User: What is the target, and where does the binder sit?

Model: It is a DUF6415 family natural product biosynthesis protein from Streptomyces lydicus, possibly just one domain. The site combines a proline-rich stretch with a separate loop leading into a helix. All structures and binding outcomes here are computer predictions, not measurements.

User: Here is the target: MDDKMARRGSYNADRMHAIVKAGENLIATTPFPPPRELEQYIRLLDRCLHILCSSAEERWGTLRKHSPEQLAFRRAIDYSRSAQAAGPGTGFVSATAYARGLWWAMKTLVDLAQ

And the starting minibinder, our first template: MNIFPGEENLSRLEALRIIKAAFKFVVEYQKFYGNAIEELMEIVAYFSDEYGLDIKDDLIKLIKEGKLKEGLKKIKKIVKKAEKENQ

Structure prediction before any mutation:
């Protein structure tokens, strides 16, 4: 059973890493991403962040109170909640900044889950 | 205004290219965003002032007059000239 959980976790991590890497191309290297691609990627990040935050909350609850790892999980979860709440606004700069915030939140949570 | 990671390390040519990219984007996609014209003006002002480009007043005038394609043509010429000077 423990090997099944490790393999399932690793599989999810590989997919989440691939999604983060796709964002490097769309968000980090493209100054003004095309609107429809950006919208699609934002929706993907939002779905992934719901999954990652839920898993991170469970992990946070198992960690030693006030440990550096527990604090890192709390900060990453709080950052993700703030990033999701910010919204894309009404401009292309604001929409791109929103997507970048979601991307960083996802990257942080993916890195912690390793 | 932190539009891109590491923007404080940009050269003058890179700043000009960002302004060009913003014009090109707004010409193509402004209908997708209710605040696109205002954000274009903010980008032009920010990078022109921050990098001493001395192009702000001319480009903002064109944007306010609705002459976006003229503005794009102008920034394209400025970028080309700057590229020749930097090789």

Take the binder edits Y33S, A36P and L40M. Loop residue Tyr33 packs against target Pro35, Gly91 and Phe92; in helix 2, Ala36 touches that Phe92 and Leu40 grazes it. Does the variant hold on as well?

Model: No, it is predicted to hold far less well, with no reliable pose. Losing the ring or putting proline in a helix could each be responsible.

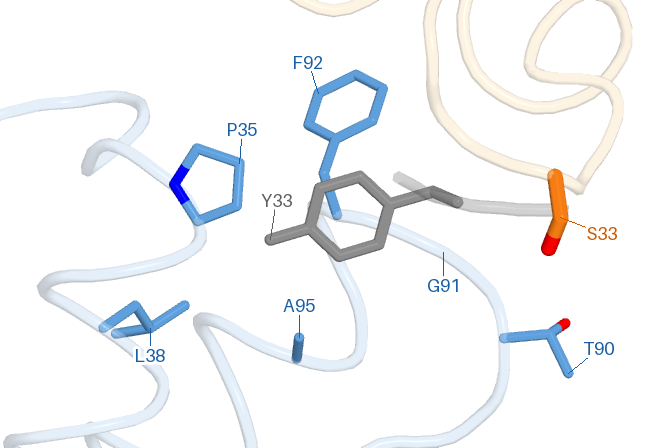
Y33S on the template's pose near target Pro35, Gly91 and Phe92, with the old side chain gray, the new orange and target residues blue. These views use one predicted model apiece and draw its polar contacts as dashes; the text follows the consensus of the predictions, so the two can differ.

User: Is the F4I, G34P, N35A variant the better binder? In the binder's loops, Phe4 touches target Pro31 and Phe32, while Gly34 and Asn35 form backbone hydrogen bonds with target Thr90.

Model: Yes, predicted better, so it becomes the template. Ile4 has no stable contact, Pro34 trades its hydrogen bond for packing on Thr90, and Ala35 keeps its bond. Proline may stiffen the loop, but no edit is isolated.

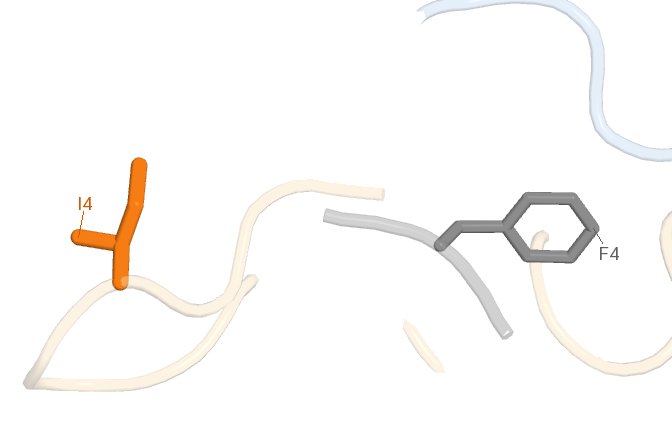
F4I, with the old binder overlaid on the new pose and no target residue close enough to draw.

User: What happens with Y33N, A36L and E39V? Binder Tyr33 and Ala36 touch target Phe92, and Glu39, in helix 2, hydrogen-bonds to the backbone of target Phe92, Val93 and Ser94.

Model: Predicted binding falls sharply, and no dependable pose emerges. Valine's side chain cannot make those bonds, though the other edits may also hurt.

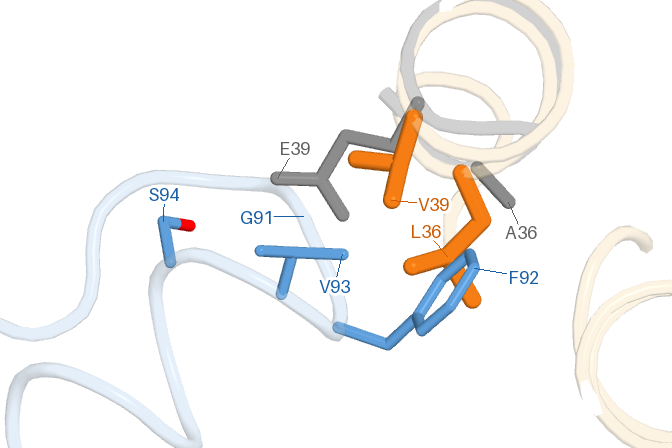
E39V and A36L on the template's pose, near target Gly91 to Ser94.

User: With E39K alone replacing that hydrogen-bonding glutamate, does the binder hold on as well?

Model: No, its predicted hold is far weaker, with no convincing placement. Backbone NH groups at the start of the target helix probably favor a negatively charged acceptor, and lysine is a positive donor.

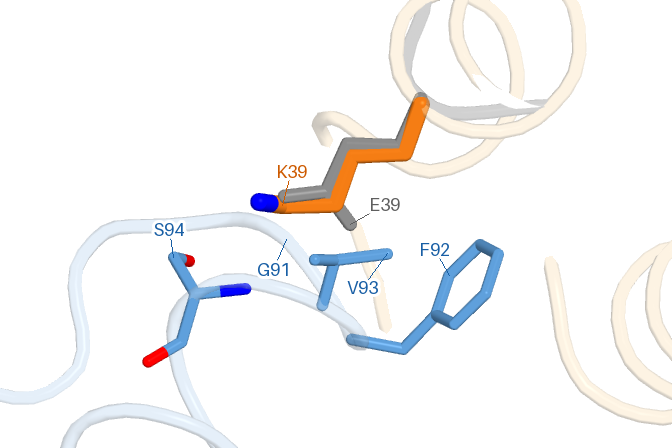
E39K on the template's pose, near target Gly91 to Ser94.

User: Is A22Y, F25Y, E39Y better? In helix 1, Ala22 touches target Phe32, and Phe25 touches target Phe32, Pro35 and Phe92. Glu39 bonds to the target backbone.

Model: No, predicted far worse, without a trustworthy pose. Crowding and the lost carboxylate are both plausible causes.

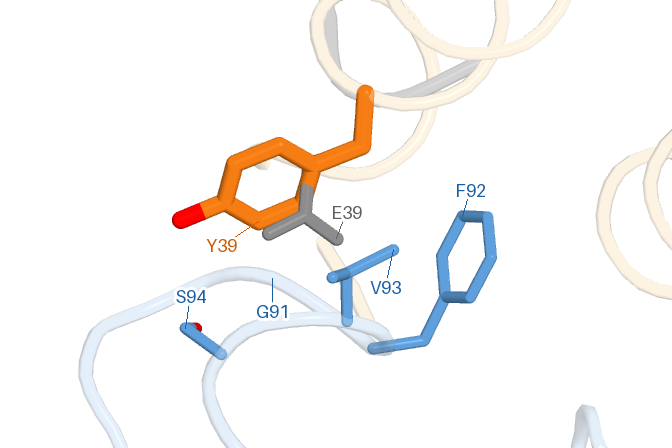
E39Y on the template's pose, near target Gly91 to Ser94.

User: What does E39D do, shortening that same backbone-bonding side chain?

Model: Predicted binding increases, and this becomes the template. Asp39 still bonds to target Phe92 and Val93, though not Ser94. Binder Ile4, Pro5 and Phe32 gain contacts with target Pro31, Ala28 and Arg36 respectively, while Tyr33 loses target Thr90. The shorter acid may let the binder settle more snugly.

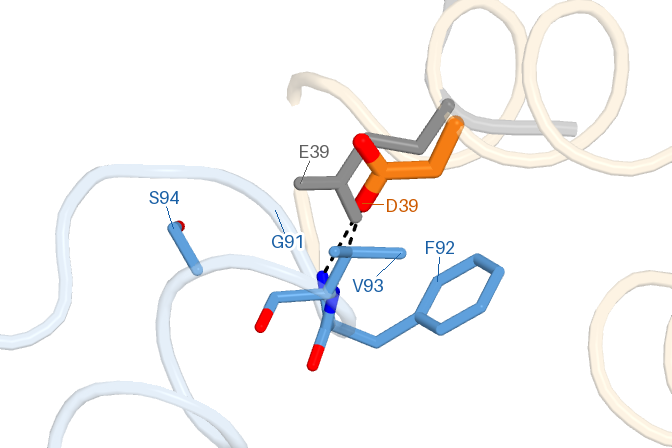
E39D beside target Gly91 to Ser94.

User: Does I4L, I18V, D39N hold on as well? Ile4 touches target Pro31, Ile18 in helix 1 touches target Phe32, and Asp39 bonds to the target backbone.

Model: No, the predicted hold is much poorer. The pose shifts: Val18 keeps its contact, Leu4 and Asn39 have no stable partners, and binder Ile3 loses its backbone bond to target Arg100. Losing the charge is a likely, but not isolated, cause.

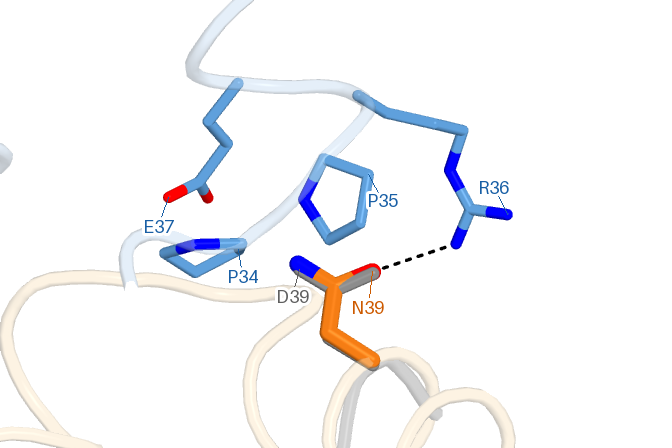
D39N, with the old binder overlaid on the new pose, near target Pro34 to Glu37.

User: Is R17K, V27T, F32L better? In helix 1, Arg17 and Val27 make no lasting target contact, while binder Phe32 packs against target Pro35 and Arg36.

Model: No, predicted comparable, so the template stays. Leu32 keeps only Pro35, and binder Asp39 and Ile43 lose packing on target Gly91 and Val93 respectively. A ring seems dispensable at binder position 32.

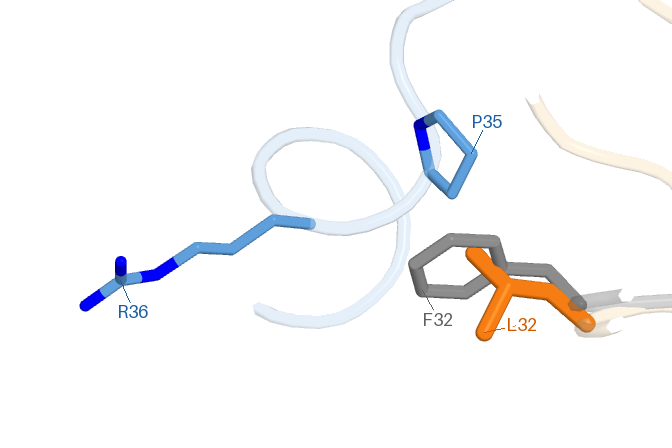
F32L beside target Pro35 and Arg36.

User: What happens with Y33N alone, removing the ring that rests on target Pro35, Gly91 and Phe92?

Model: Predicted binding drops steeply, leaving no credible pose. Asparagine is probably too small and polar to bridge the two target segments.

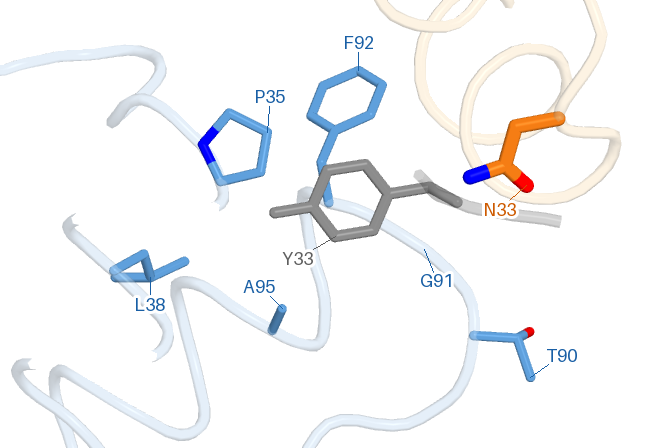
Y33N on the template's pose, near target Pro35, Gly91 and Phe92.

User: Binder Val27 has no regular target partner. Does V27T alone hold on as well?

Model: Yes, about as well in the prediction. Thr27 also stays off the interface, which likely explains it.

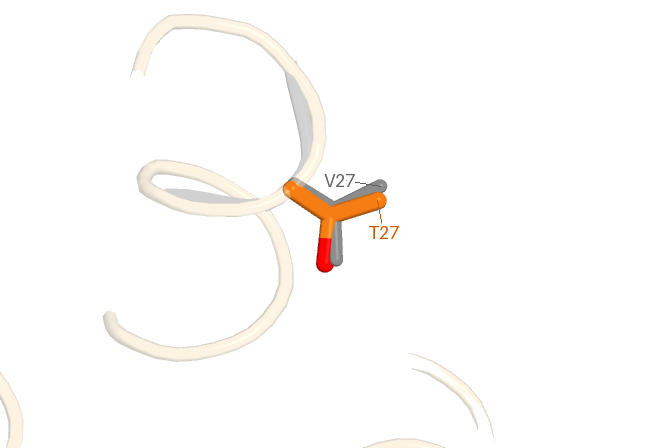
V27T, with no target residue close enough to draw.

User: Is F25V, D39E, L40R better? Phe25 touches target Phe32, Pro35 and Phe92, Asp39 bonds to the target backbone, and Leu40 grazes target Phe92.

Model: No, predicted far worse, with no settled pose. Glutamate is tolerated in earlier templates, so suspicion falls mainly on the lost ring or the charge added beside a hydrophobic patch.

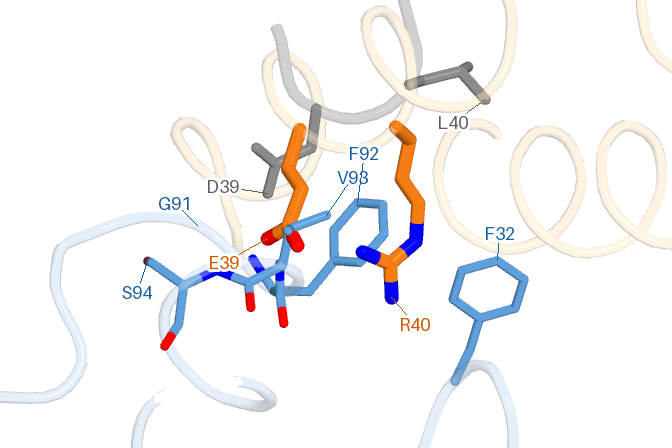
D39E and L40R on the template's pose, near target Phe32, Phe92 and Val93.

User: What does R17K do alone, given that binder Arg17 has no consistent target contact?

Model: Predicted binding stays put. Lys17 keeps the charge and likewise finds no partner.

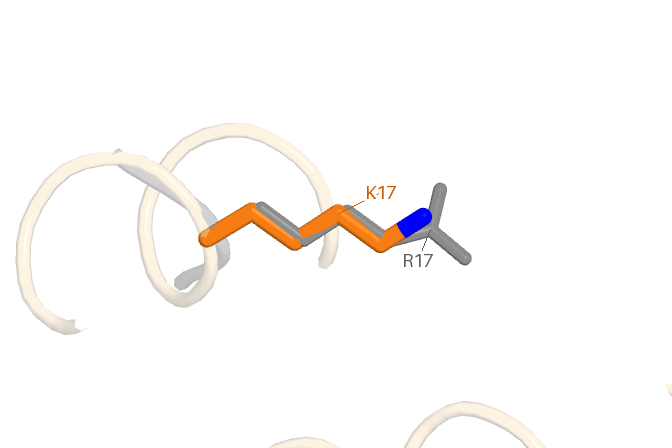
R17K, with no target residue close enough to draw.

User: Tyr29, in helix 1, packs against target Pro35. Does Y29D hold on as well?

Model: No, it is predicted to hold far more weakly, and its pose is uncertain. Aromatic rings stack well on proline, a fit that a small charged group probably cannot replace.

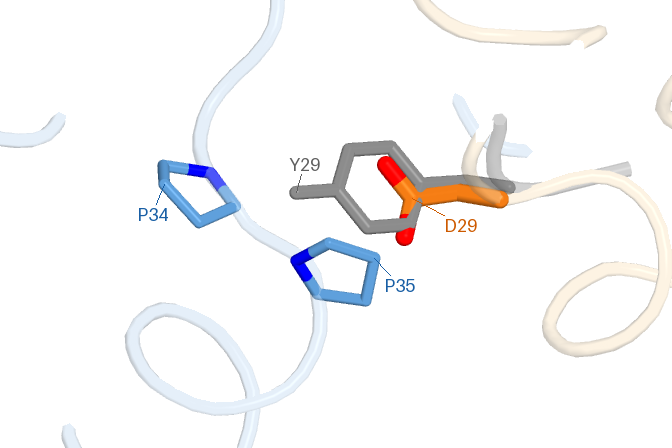
Y29D near target Pro34 and Pro35.

User: Is D39F better? Asp39 both packs against and hydrogen-bonds to target Phe92 and Val93.

Model: No, predicted far worse, with no reliable placement. Even beside hydrophobic residues, a bulky ring apparently cannot substitute for those bonds.

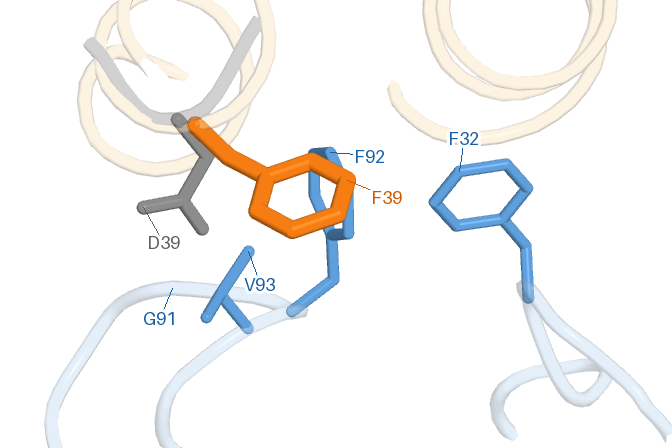
D39F on the template's pose, near target Phe32, Phe92 and Val93.

User: What about Y33S alone, where tyrosine covers target Pro35, Gly91 and Phe92?

Model: Predicted binding decreases greatly, and no clear pose remains. Serine keeps a hydroxyl but presumably leaves the ring's space empty.

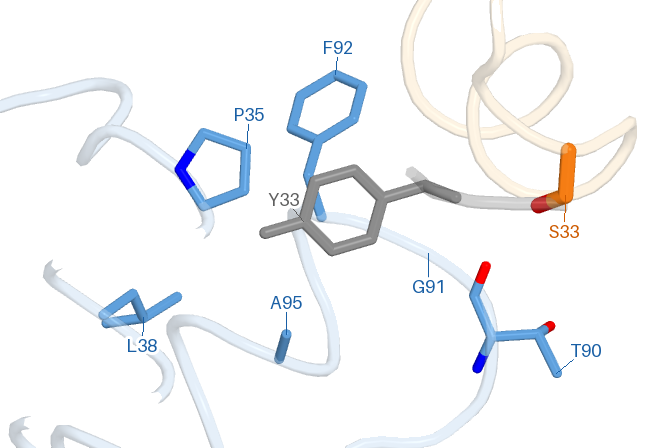
Y33S on the template's pose, near target Pro35, Gly91 and Phe92.

User: Does I3V, Y33F, I43L hold on as well? Ile3 touches target Pro31 and Phe32 and bonds to Arg100. Tyr33 bridges target Pro35 and Phe92, and Ile43, in helix 2, touches target Phe32, Phe92 and Val93.

Model: No, far less well in the prediction. Phe33 keeps tyrosine's contacts, but Val3 only brushes Arg100, Leu43 keeps just target Phe32, and binder Phe32 loses target Arg36. The isoleucines' shapes may matter, though the missing hydroxyl cannot be excluded.

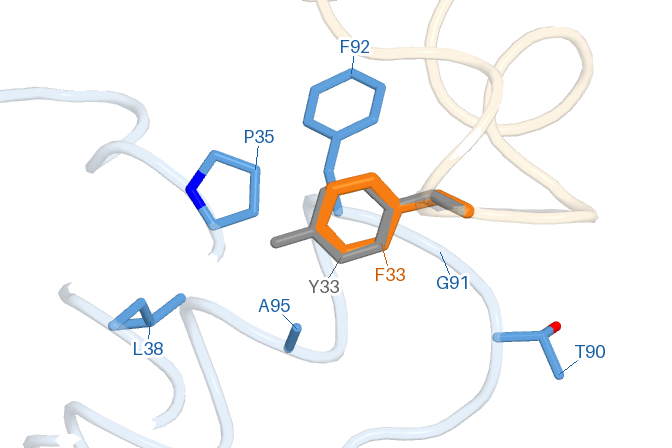
Y33F near target Pro35, Gly91 and Phe92.

User: Ala21, in helix 1, touches target Phe32. Is A21M better?

Model: No, predicted comparable. Met21 also reaches target Pro31, so there seems to be room, but the extra contact brings no clear gain.

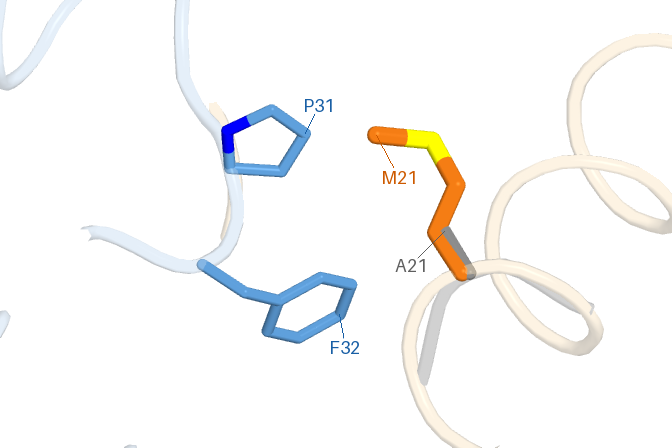
A21M beside target Pro31 and Phe32.

User: What does A36Q do, where the binder's alanine rests against target Phe92?

Model: Predicted binding decreases. Gln36 still touches Phe92, and binder Ala22, Phe32 and Tyr33 gain contacts with target Phe92, Glu39 and Thr90 respectively, while Pro5 loses target Ala28. These contacts do not explain the decline; a larger polar group may suit the ring less well.

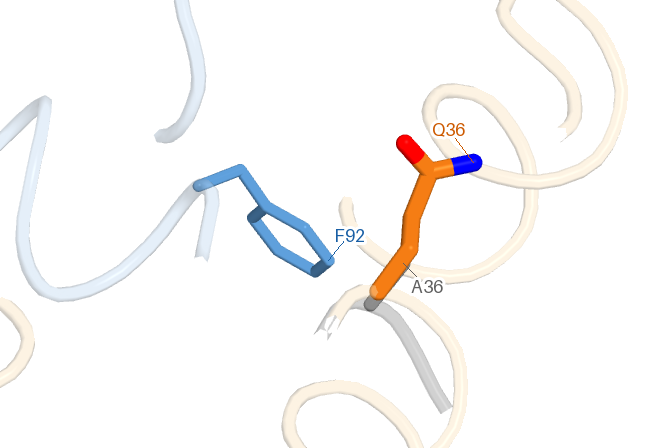
A36Q beside target Phe92.

User: Which design is best overall?

Model: The template carrying F4I, G34P, N35A and E39D, predicted to bind far better than the start, with a confidently modelled interface: MNIIPGEENLSRLEALRIIKAAFKFVVEYQKFYPAAIEDLMEIVAYFSDEYGLDIKDDLIKLIKEGKLKEGLKKIKKIVKKAEKENQ

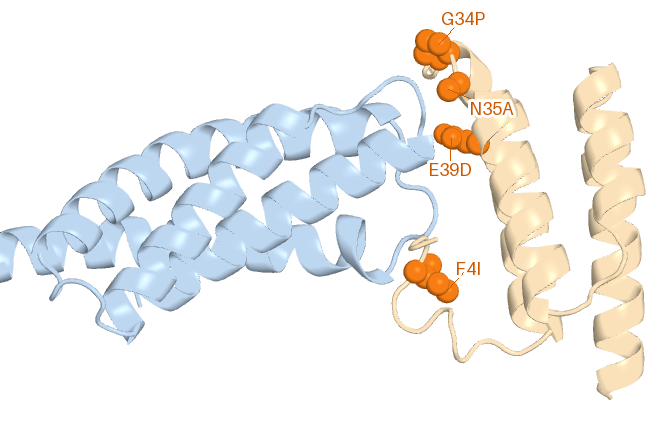
The final complex, with the target pale blue, the binder pale orange and side chains that differ from the start as orange spheres.

User: What does this target want from a binder?

Model: The predictions favor an acid at binder position 39, aspartate over glutamate, bonding to the backbone of target Phe92 and Val93. They favor tyrosines at 29 and 33 against target Pro35, with Tyr33 also reaching Phe92, and alanine over glutamine at 36.

Binder Ile3, Ile18, Phe25 and Ile43 form a hydrophobic cover for target Phe32, and backbone bonds link binder Ile3 and Ala35 to target Arg100 and Thr90. These look worth keeping, as does Pro34, though none is tested alone. Binder positions 17, 21, 27 and 32 tolerate the edits tried.

The predictions disfavor small polar residues at 29 or 33, and a positive or bulky hydrophobic side chain at 39.